# Side-chain substitutions in a minibinder against a TIGR04452 family lipoprotein

The target is a TIGR04452 family lipoprotein from Leptospiraceae, or possibly one domain of it.

Target sequence: MVPILLLGLSFFVRCSSEETISVEDAQSQVFSAVQYVSKKCGDPAPSPPLIVFDEVYKRNLDLCTIAITRTECPFLGYPISCVLMYLDKEASNIPWYVNYEELNKIKFP

Starting binder sequence: QSPEEMLDKVESGMLKNLKFDGKKLGMEDEVEDAVEELERERRRHRRRMSASERRRFLIRFARRLRRKFPQLANQFRTVLFILLQ

This is the structural model for those sequences.
Amino acid sequence: MVPILLLGLSFFVRCSSEETISVEDAQSQVFSAVQYVSKKCGDPAPSPPLIVFDEVYKRNLDLCTIAITRTECPFLGYPISCVLMYLDKEASNIPWYVNYEELNKIKFP
Amino acid sequence: QSPEEMLDKVESGMLKNLKFDGKKLGMEDEVEDAVEELERERRRHRRRMSASERRRFLIRFARRLRRKFPQLANQFRTVLFILLQ
């Protein structure tokens, strides 16, 4: 017997963004985003490849892979937001004076 | 993976995009001067900076570049957001 209040509490817990993703799953998500843009642009993926070395926070991974999928052609580099994958904490909220599209403009390597 | 790798990517991305946009805006000389200033300041550190020192160095430099190149302020706000994590 699970009362409606317990289901509501589960919903609030799911609003937490502290979830981490394994190396294998995160690398797969990165690879999928890279393949999508490479195909869209008709360009090879930038070298060196973007490698995931350790588990990552889901928020930080999503900020990276969403930015990758939104990359304008030609595919010349990875969006700078991808460095957030390497943080040992969840990235802070993006300030109002920084918009997500501006994050995509700076590329590396 | 490491703070040094993160800082390498941020620095290279910032400088690459500054050079690209400087060329587009006809400001190649001003950008070259700013890059040379960065290299001179880096050379003044007789030993290798720690990750914390390098992060603070890059924050100071990004703030200076934002003032120097108001046309590129959005780019430097983005760099500062990443560095201040």

Nothing here is measured: all structures and effects on binding are computed predictions.

1. The starting binder is our first reference, the design against which a mutant is judged. K9Y replaces a lysine on its helix 1 that lies against target V83, Y86 and F108. Predicted binding is essentially unchanged, and the reference stays. The tyrosine meets the same target residues, which suggests that its ring and the hydrocarbon stem of lysine cover this nonpolar patch about equally well.

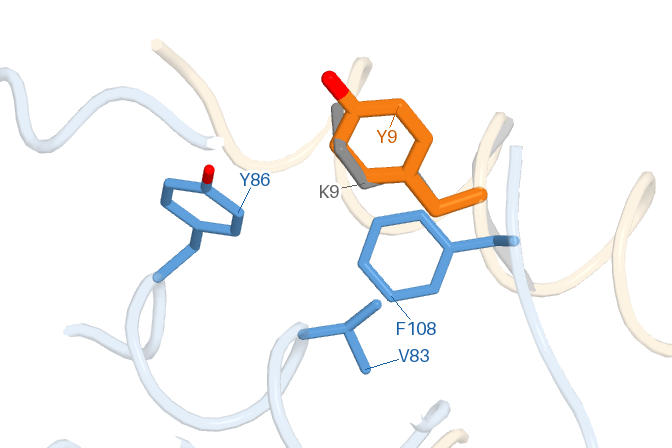
K9Y beside target V83, Y86 and F108, with the old side chain gray, the new one orange and target residues blue. Each close-up shows one of several predicted models, with close polar atoms joined by dashes; a bond that most other predictions lack is treated as absent in the text.

2. V10D and G13Y alter helix 1 together. Binder V10 rests on target V83, while G13 only grazes target I106 and K107. The mutant is predicted to bind far more weakly, and it has no reliable placement on the target. A carboxylate against valine could be costly, as could a large ring where glycine leaves little room, but the two effects cannot be separated.

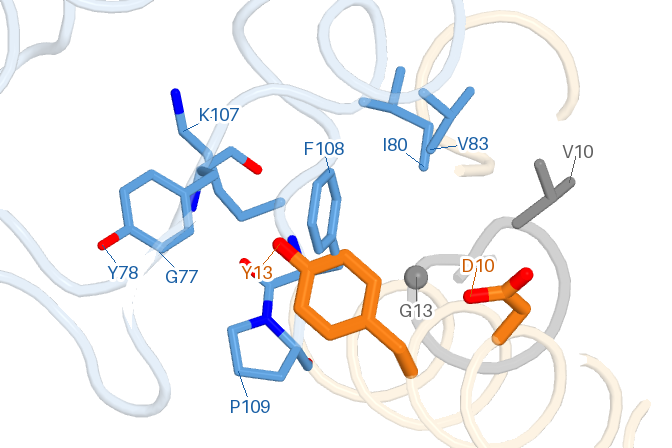
G13Y and V10D, superimposed on the reference pose, near target I80, V83, K107 and F108.

3. N17Y puts an aromatic ring in place of a helix 1 asparagine that contacts target I106. Predicted binding weakens. The modelled complex is too uncertain to show what the tyrosine touches. Although a ring might seem a natural partner for isoleucine, this site may prefer a compact polar group.

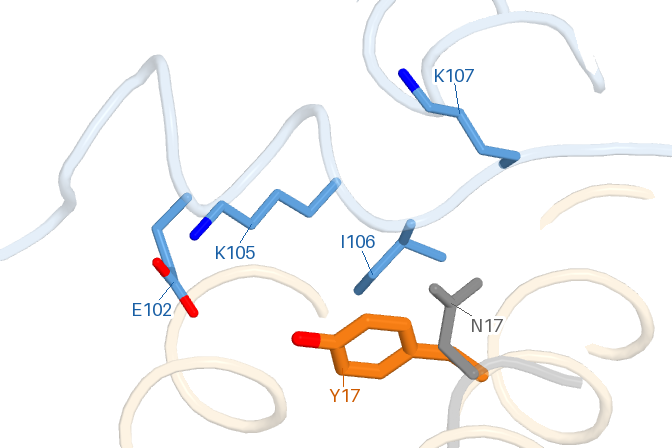
N17Y with target E102, K105, I106 and K107.

4. N17K gives the same position, next to target I106, a long and positively charged side chain. This mutant is also predicted to bind more weakly, with no dependable binding geometry. Repulsion from target K105 and K107 is possible, but neutral tyrosine fares poorly too, so losing the fit of asparagine is the simpler explanation.

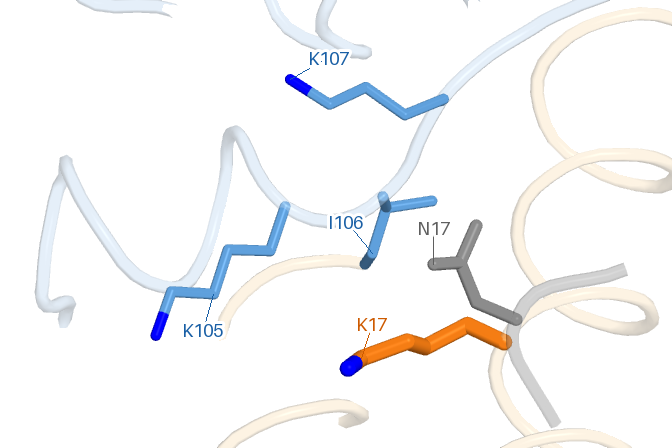
N17K alongside target K105, I106 and K107.

5. Q85G removes the side chain of the binder's last residue. This glutamine lies against target L87, hydrogen bonds to both the side chain and backbone of target S92, and bonds through its own backbone to target K89. Predicted binding falls steeply, and the binder's position becomes uncertain. Glycine cannot make side-chain hydrogen bonds and adds flexibility, so the terminus probably loses its anchorage.

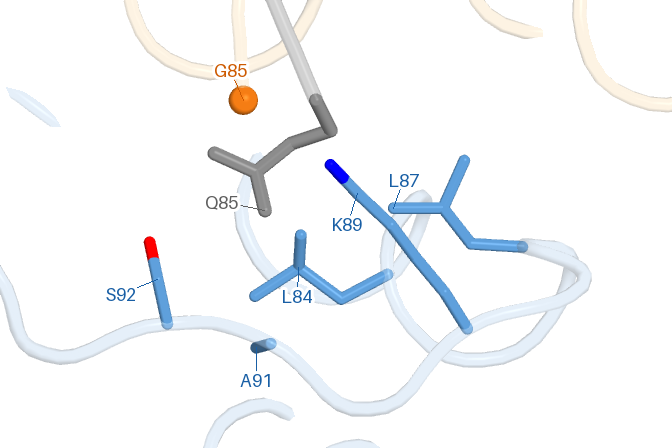
Q85G among target L84, L87, K89, A91 and S92.

6. Q85F replaces that glutamine, the partner of target L87, K89 and S92, with a large hydrophobic residue. The mutant is predicted to bind much more weakly, and no trustworthy arrangement emerges. Phenylalanine offers plenty of surface but no side-chain donor or acceptor, which suggests that the amide matters more here than filling space.

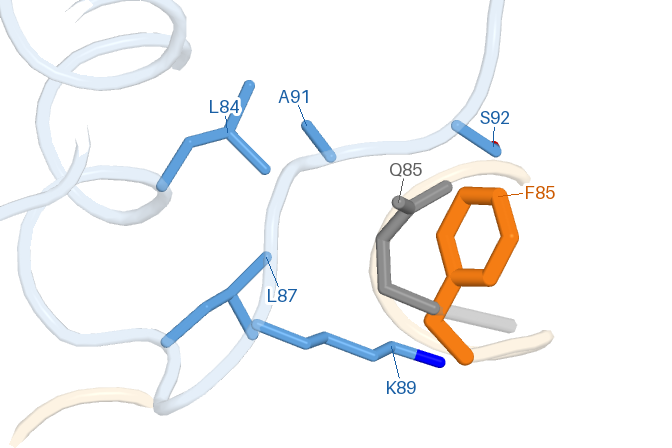
Q85F, overlaid on the reference pose, with target L87, K89 and S92.

7. M6W and I82T change two helices at once. Binder M6 on helix 1 touches target V83 and L87, and binder I82 on helix 4 touches target I80 and V83. A large loss of predicted binding follows, leaving the new contacts unresolved. Tryptophan may crowd a site suited to flexible methionine, and threonine may cover the nonpolar surface poorly. Either or both could be responsible.

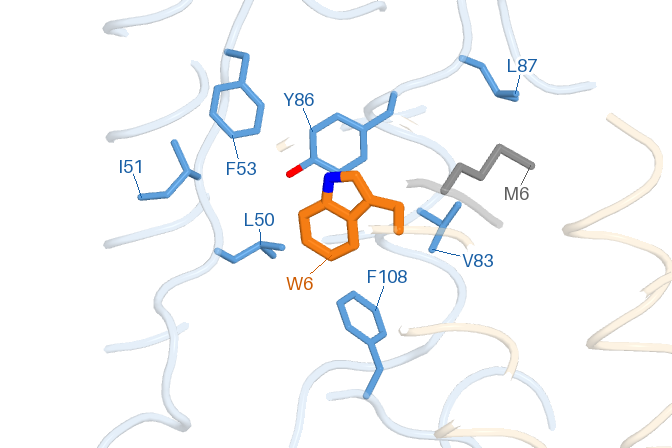
M6W near target F53, V83, Y86 and L87.

8. K9L is paired with N17P. In the reference, K9 covers target V83, Y86 and F108, and N17 meets target I106. Binding is predicted to be far weaker, and the mutant cannot be placed with confidence. Proline lacks the backbone NH that a helix needs and may distort helix 1, although a contribution from the leucine cannot be excluded.

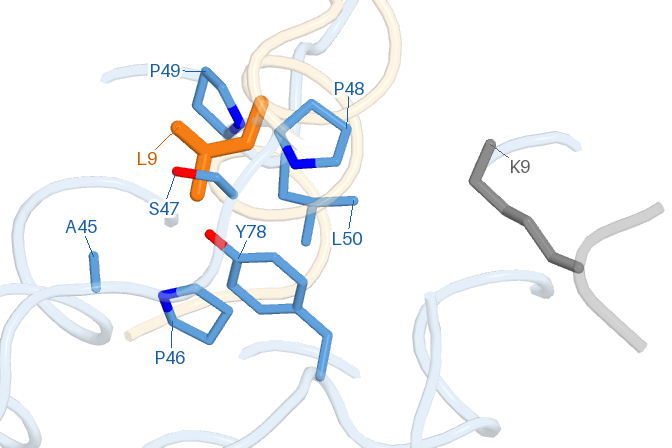
K9L, superimposed on the reference pose, with target P48, P49, L50 and Y78.

9. R77W exchanges a helix 4 arginine that leans on target Y97 for tryptophan. The mutant is predicted to bind much more weakly. With no reliable geometry, contacts cannot explain the loss. Arginine can lay its flat, charged end over an aromatic ring, and the rigid indole may be unable to reproduce that reach or attraction.

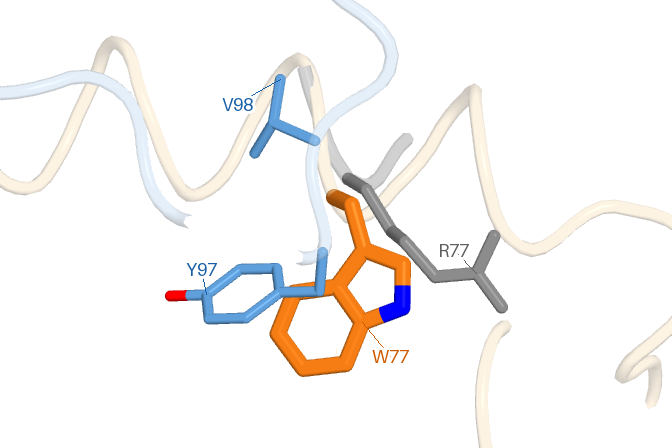
R77W next to target Y97 and V98.

10. M14Y changes a helix 1 methionine that only brushes target I106. Predicted binding drops sharply, and the mode of binding is left undefined. So slight an original contact hardly accounts for this. Perhaps methionine helps the binder's own helices fit together in a way that tyrosine cannot.

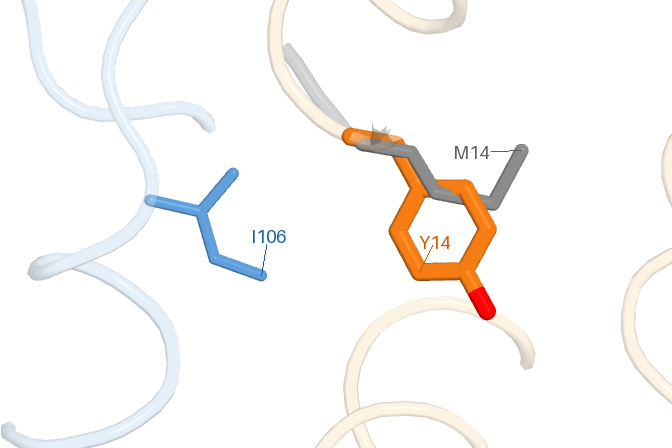
M14Y and target I106.

11. Q75L and T78S both fall on helix 4, where Q75 contacts target I106 and T78 contacts target L103 and I106. The mutant is predicted to bind more tightly and becomes the reference, carrying both substitutions forward. L75 stays on target I106, while S78 keeps only target L103. Binder I82 shifts from target I80 to L103, and binder Q85 gains target L84. Binder N74 and F81 lose target E102 and N93, respectively. Leucine may be a better nonpolar partner for isoleucine, and serine may let the helix settle differently, but neither can be credited alone.

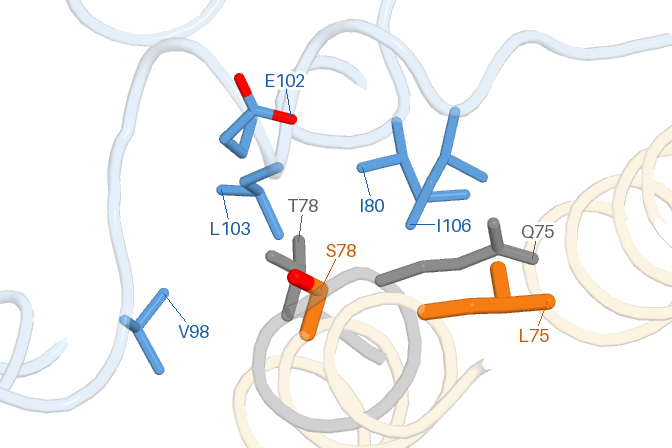
T78S and Q75L facing target V98, E102, L103 and I106.

12. S78I replaces the new serine, which touches target L103, with a branched hydrophobic residue. Weaker binding is predicted. The isoleucine reaches target E102, L103 and I106, and binder E5, F81 and I82 pick up target Y86, N93 and I80, respectively. However, binder R77 leaves target Y97, I82 leaves target L103, and Q85 leaves target L84. A branch so near the backbone may displace helix 4, so that local gains cost useful packing elsewhere.

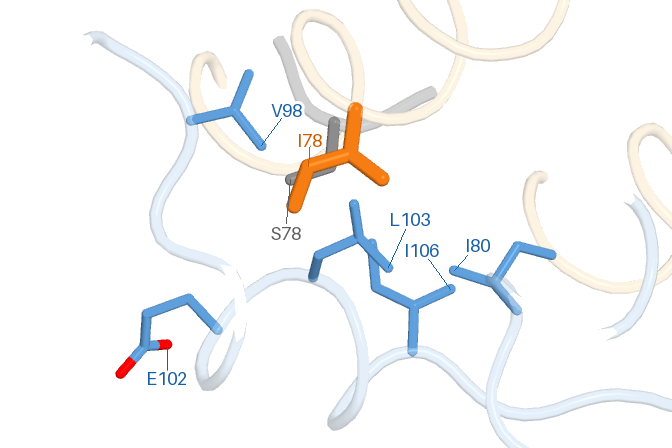
S78I with target I80, V98, E102, L103 and I106.

13. E5Q removes the charge from a helix 1 glutamate that sits against target F53. Predicted binding tightens, and this mutant takes over as the reference. The glutamine keeps target F53 and adds Y86, while binder F81 regains target N93. Since the two side chains are nearly the same shape, the likely advantage is that a neutral amide is easier to bury against aromatic rings.

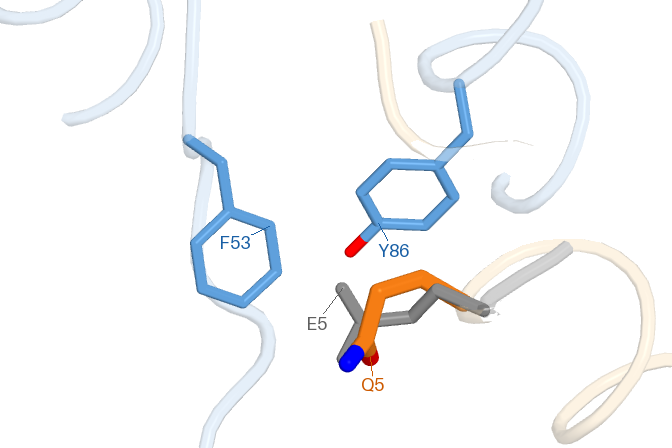
E5Q beside target F53 and Y86.

14. V10I enlarges the binder residue on target V83, and L75Q restores the original glutamine beside target I106. The prediction shows no appreciable change in binding, so neither is kept. I10 still meets target V83, but Q75 scarcely reaches target I106. Binder Q1 replaces Q5 on target F53, binder K9 loses target Y86, and binder N17 loses a hydrogen bond that the reference makes to the backbone of target K107. Leucine at 75 may be dispensable, unless the isoleucine at 10 offsets its loss.

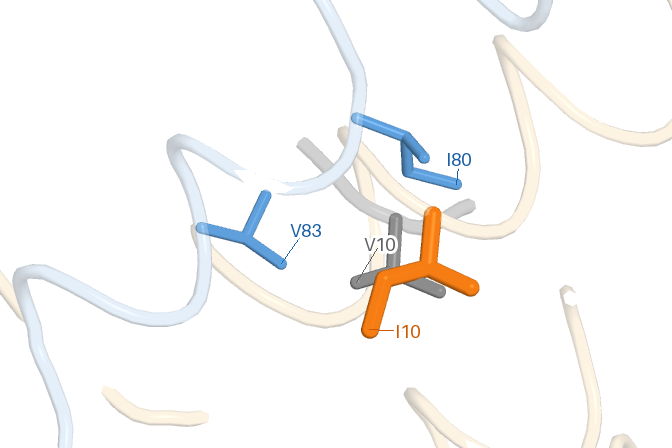
V10I near target I80 and V83.

15. F81W enlarges a helix 4 ring that lies against target N93, I94, P95 and L103. The mutant is predicted to bind more tightly and is adopted as the reference. Tryptophan retains those partners, adds target L84, and hydrogen bonds to target S92 and the backbone of N93. Nearby, binder I82 trades target V83 for I80. The indole probably suits this site because it combines a broad nonpolar face with an NH for the polar groups of the target loop.

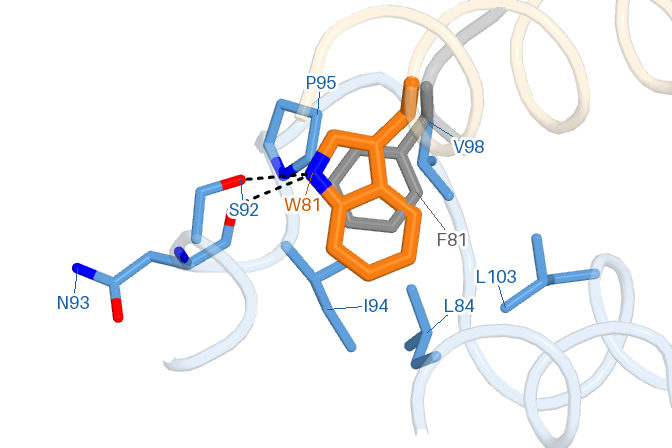
F81W among target L84, S92, N93, I94, P95 and L103.

16. N17Y is now made in the current reference, where the asparagine touches target I106 and hydrogen bonds to the backbone of target K107. Binding is predicted to weaken. This time the tyrosine can be located: it rests on target K105 and I106, without the hydrogen bond. Added packing apparently does not repay the loss of a well-placed amide, consistent with the earlier mutants at this position.

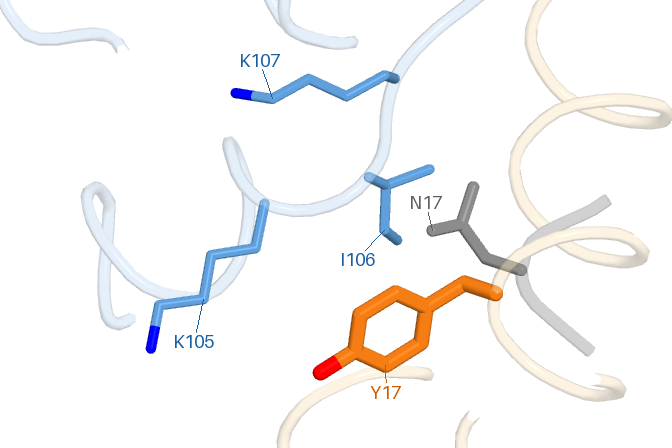
N17Y with target K105, I106 and K107.

17. S78M lengthens the binder side chain that contacts target L103. Predicted affinity stays about level, and serine is retained. Methionine spreads over target V98, E102, L103 and I106. Binder W81 gains target V98 but loses both its packing and its hydrogen bond with target N93, so gains and losses may cancel. The contrast with isoleucine suggests that branching matters more than size, although the two are tested in different references.

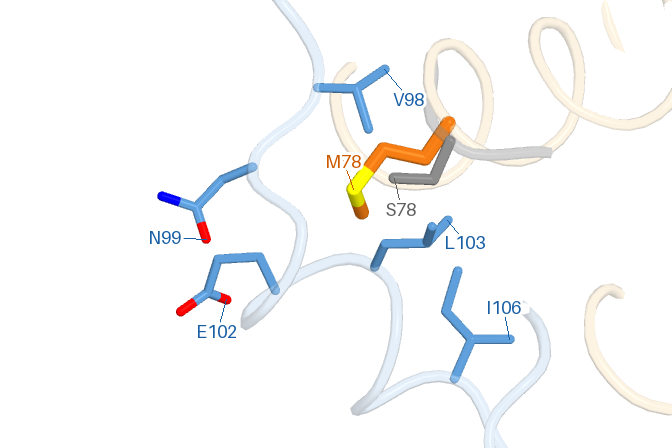
S78M facing target V98, N99, E102, L103 and I106.

18. Q85R puts arginine at the binder's terminus, where glutamine touches target L84 and L87 and hydrogen bonds with target K89 and S92. The mutant is predicted to bind far more weakly, with no credible placement. Arginine is longer, its side chain cannot accept a hydrogen bond, and its charge would lie near target K89. Together with glycine and phenylalanine, it points to a specific need for glutamine's reach and amide.

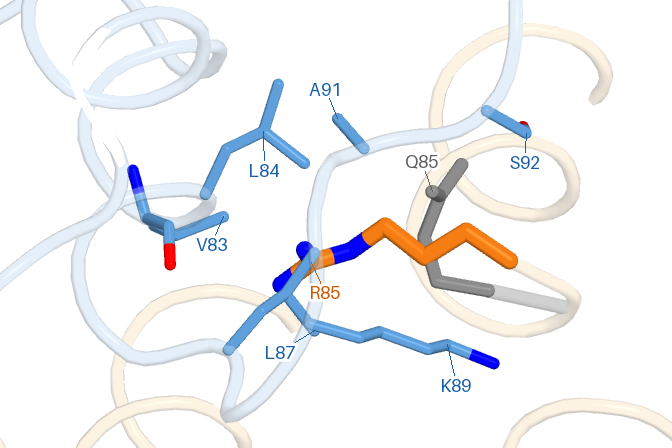
Q85R, overlaid on the reference pose, near target L84, L87, K89 and S92.

19. S78G strips away the small binder side chain resting on target L103. The result is weaker predicted binding, and the reference stands. Glycine makes only glancing contact with target V98 and L103. It probably leaves a gap at the interface and may also destabilize helix 4.

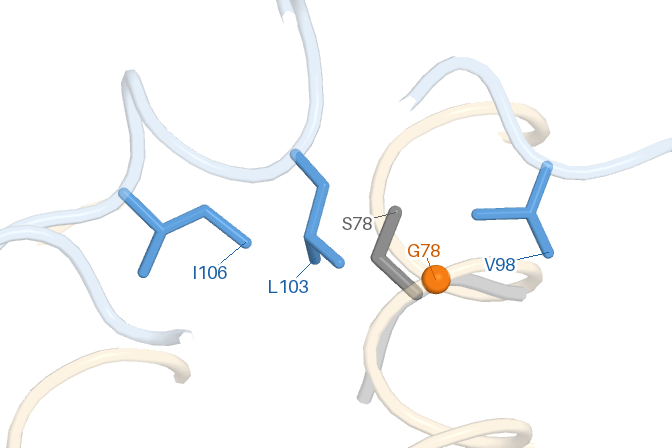
S78G beside target V98, L103 and I106.

The best design overall is mutant 15, which carries E5Q, Q75L, T78S and F81W and is predicted to bind far more tightly than the starting binder, with a confidently modelled interface.

Final binder sequence: QSPEQMLDKVESGMLKNLKFDGKKLGMEDEVEDAVEELERERRRHRRRMSASERRRFLIRFARRLRRKFPQLANLFRSVLWILLQ

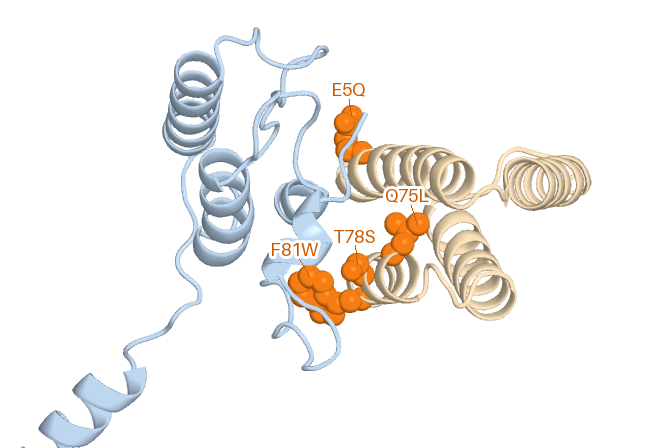
The whole final complex, with the target pale blue, the binder pale orange and the side chains that differ from the start as orange spheres.

The predictions favor a binder that covers this target's nonpolar surface with two helices and adds hydrogen bonds to the adjoining loops. On helix 4, position 81 does better with tryptophan than phenylalanine, combining packing with bonds to target S92 and N93. Just beyond the helix, glutamine at 85 bonds to the same loop and tolerates none of the replacements tried. Arginine is preferred to tryptophan at 77, against target Y97. Binder L75 and I82 supply hydrophobic contact, though neither is tested alone. Position 78 favors an unbranched side chain, serine or methionine, over isoleucine or glycine.

On helix 1, the predictions favor neutral amides: glutamine at 5 against target F53, and asparagine at 17 beside the backbone of target K107. Between them, binder M6, K9 and V10 cover the patch around target V83, with tyrosine an acceptable alternative at 9. Binder K16, never varied, bonds to the backbone of target P109. The models argue against tyrosine at 14 or 17 and lysine at 17, and against the pairs V10D with G13Y, M6W with I82T, and K9L with N17P. Extra bulk appears to help only where it preserves the packing and hydrogen bonds around it.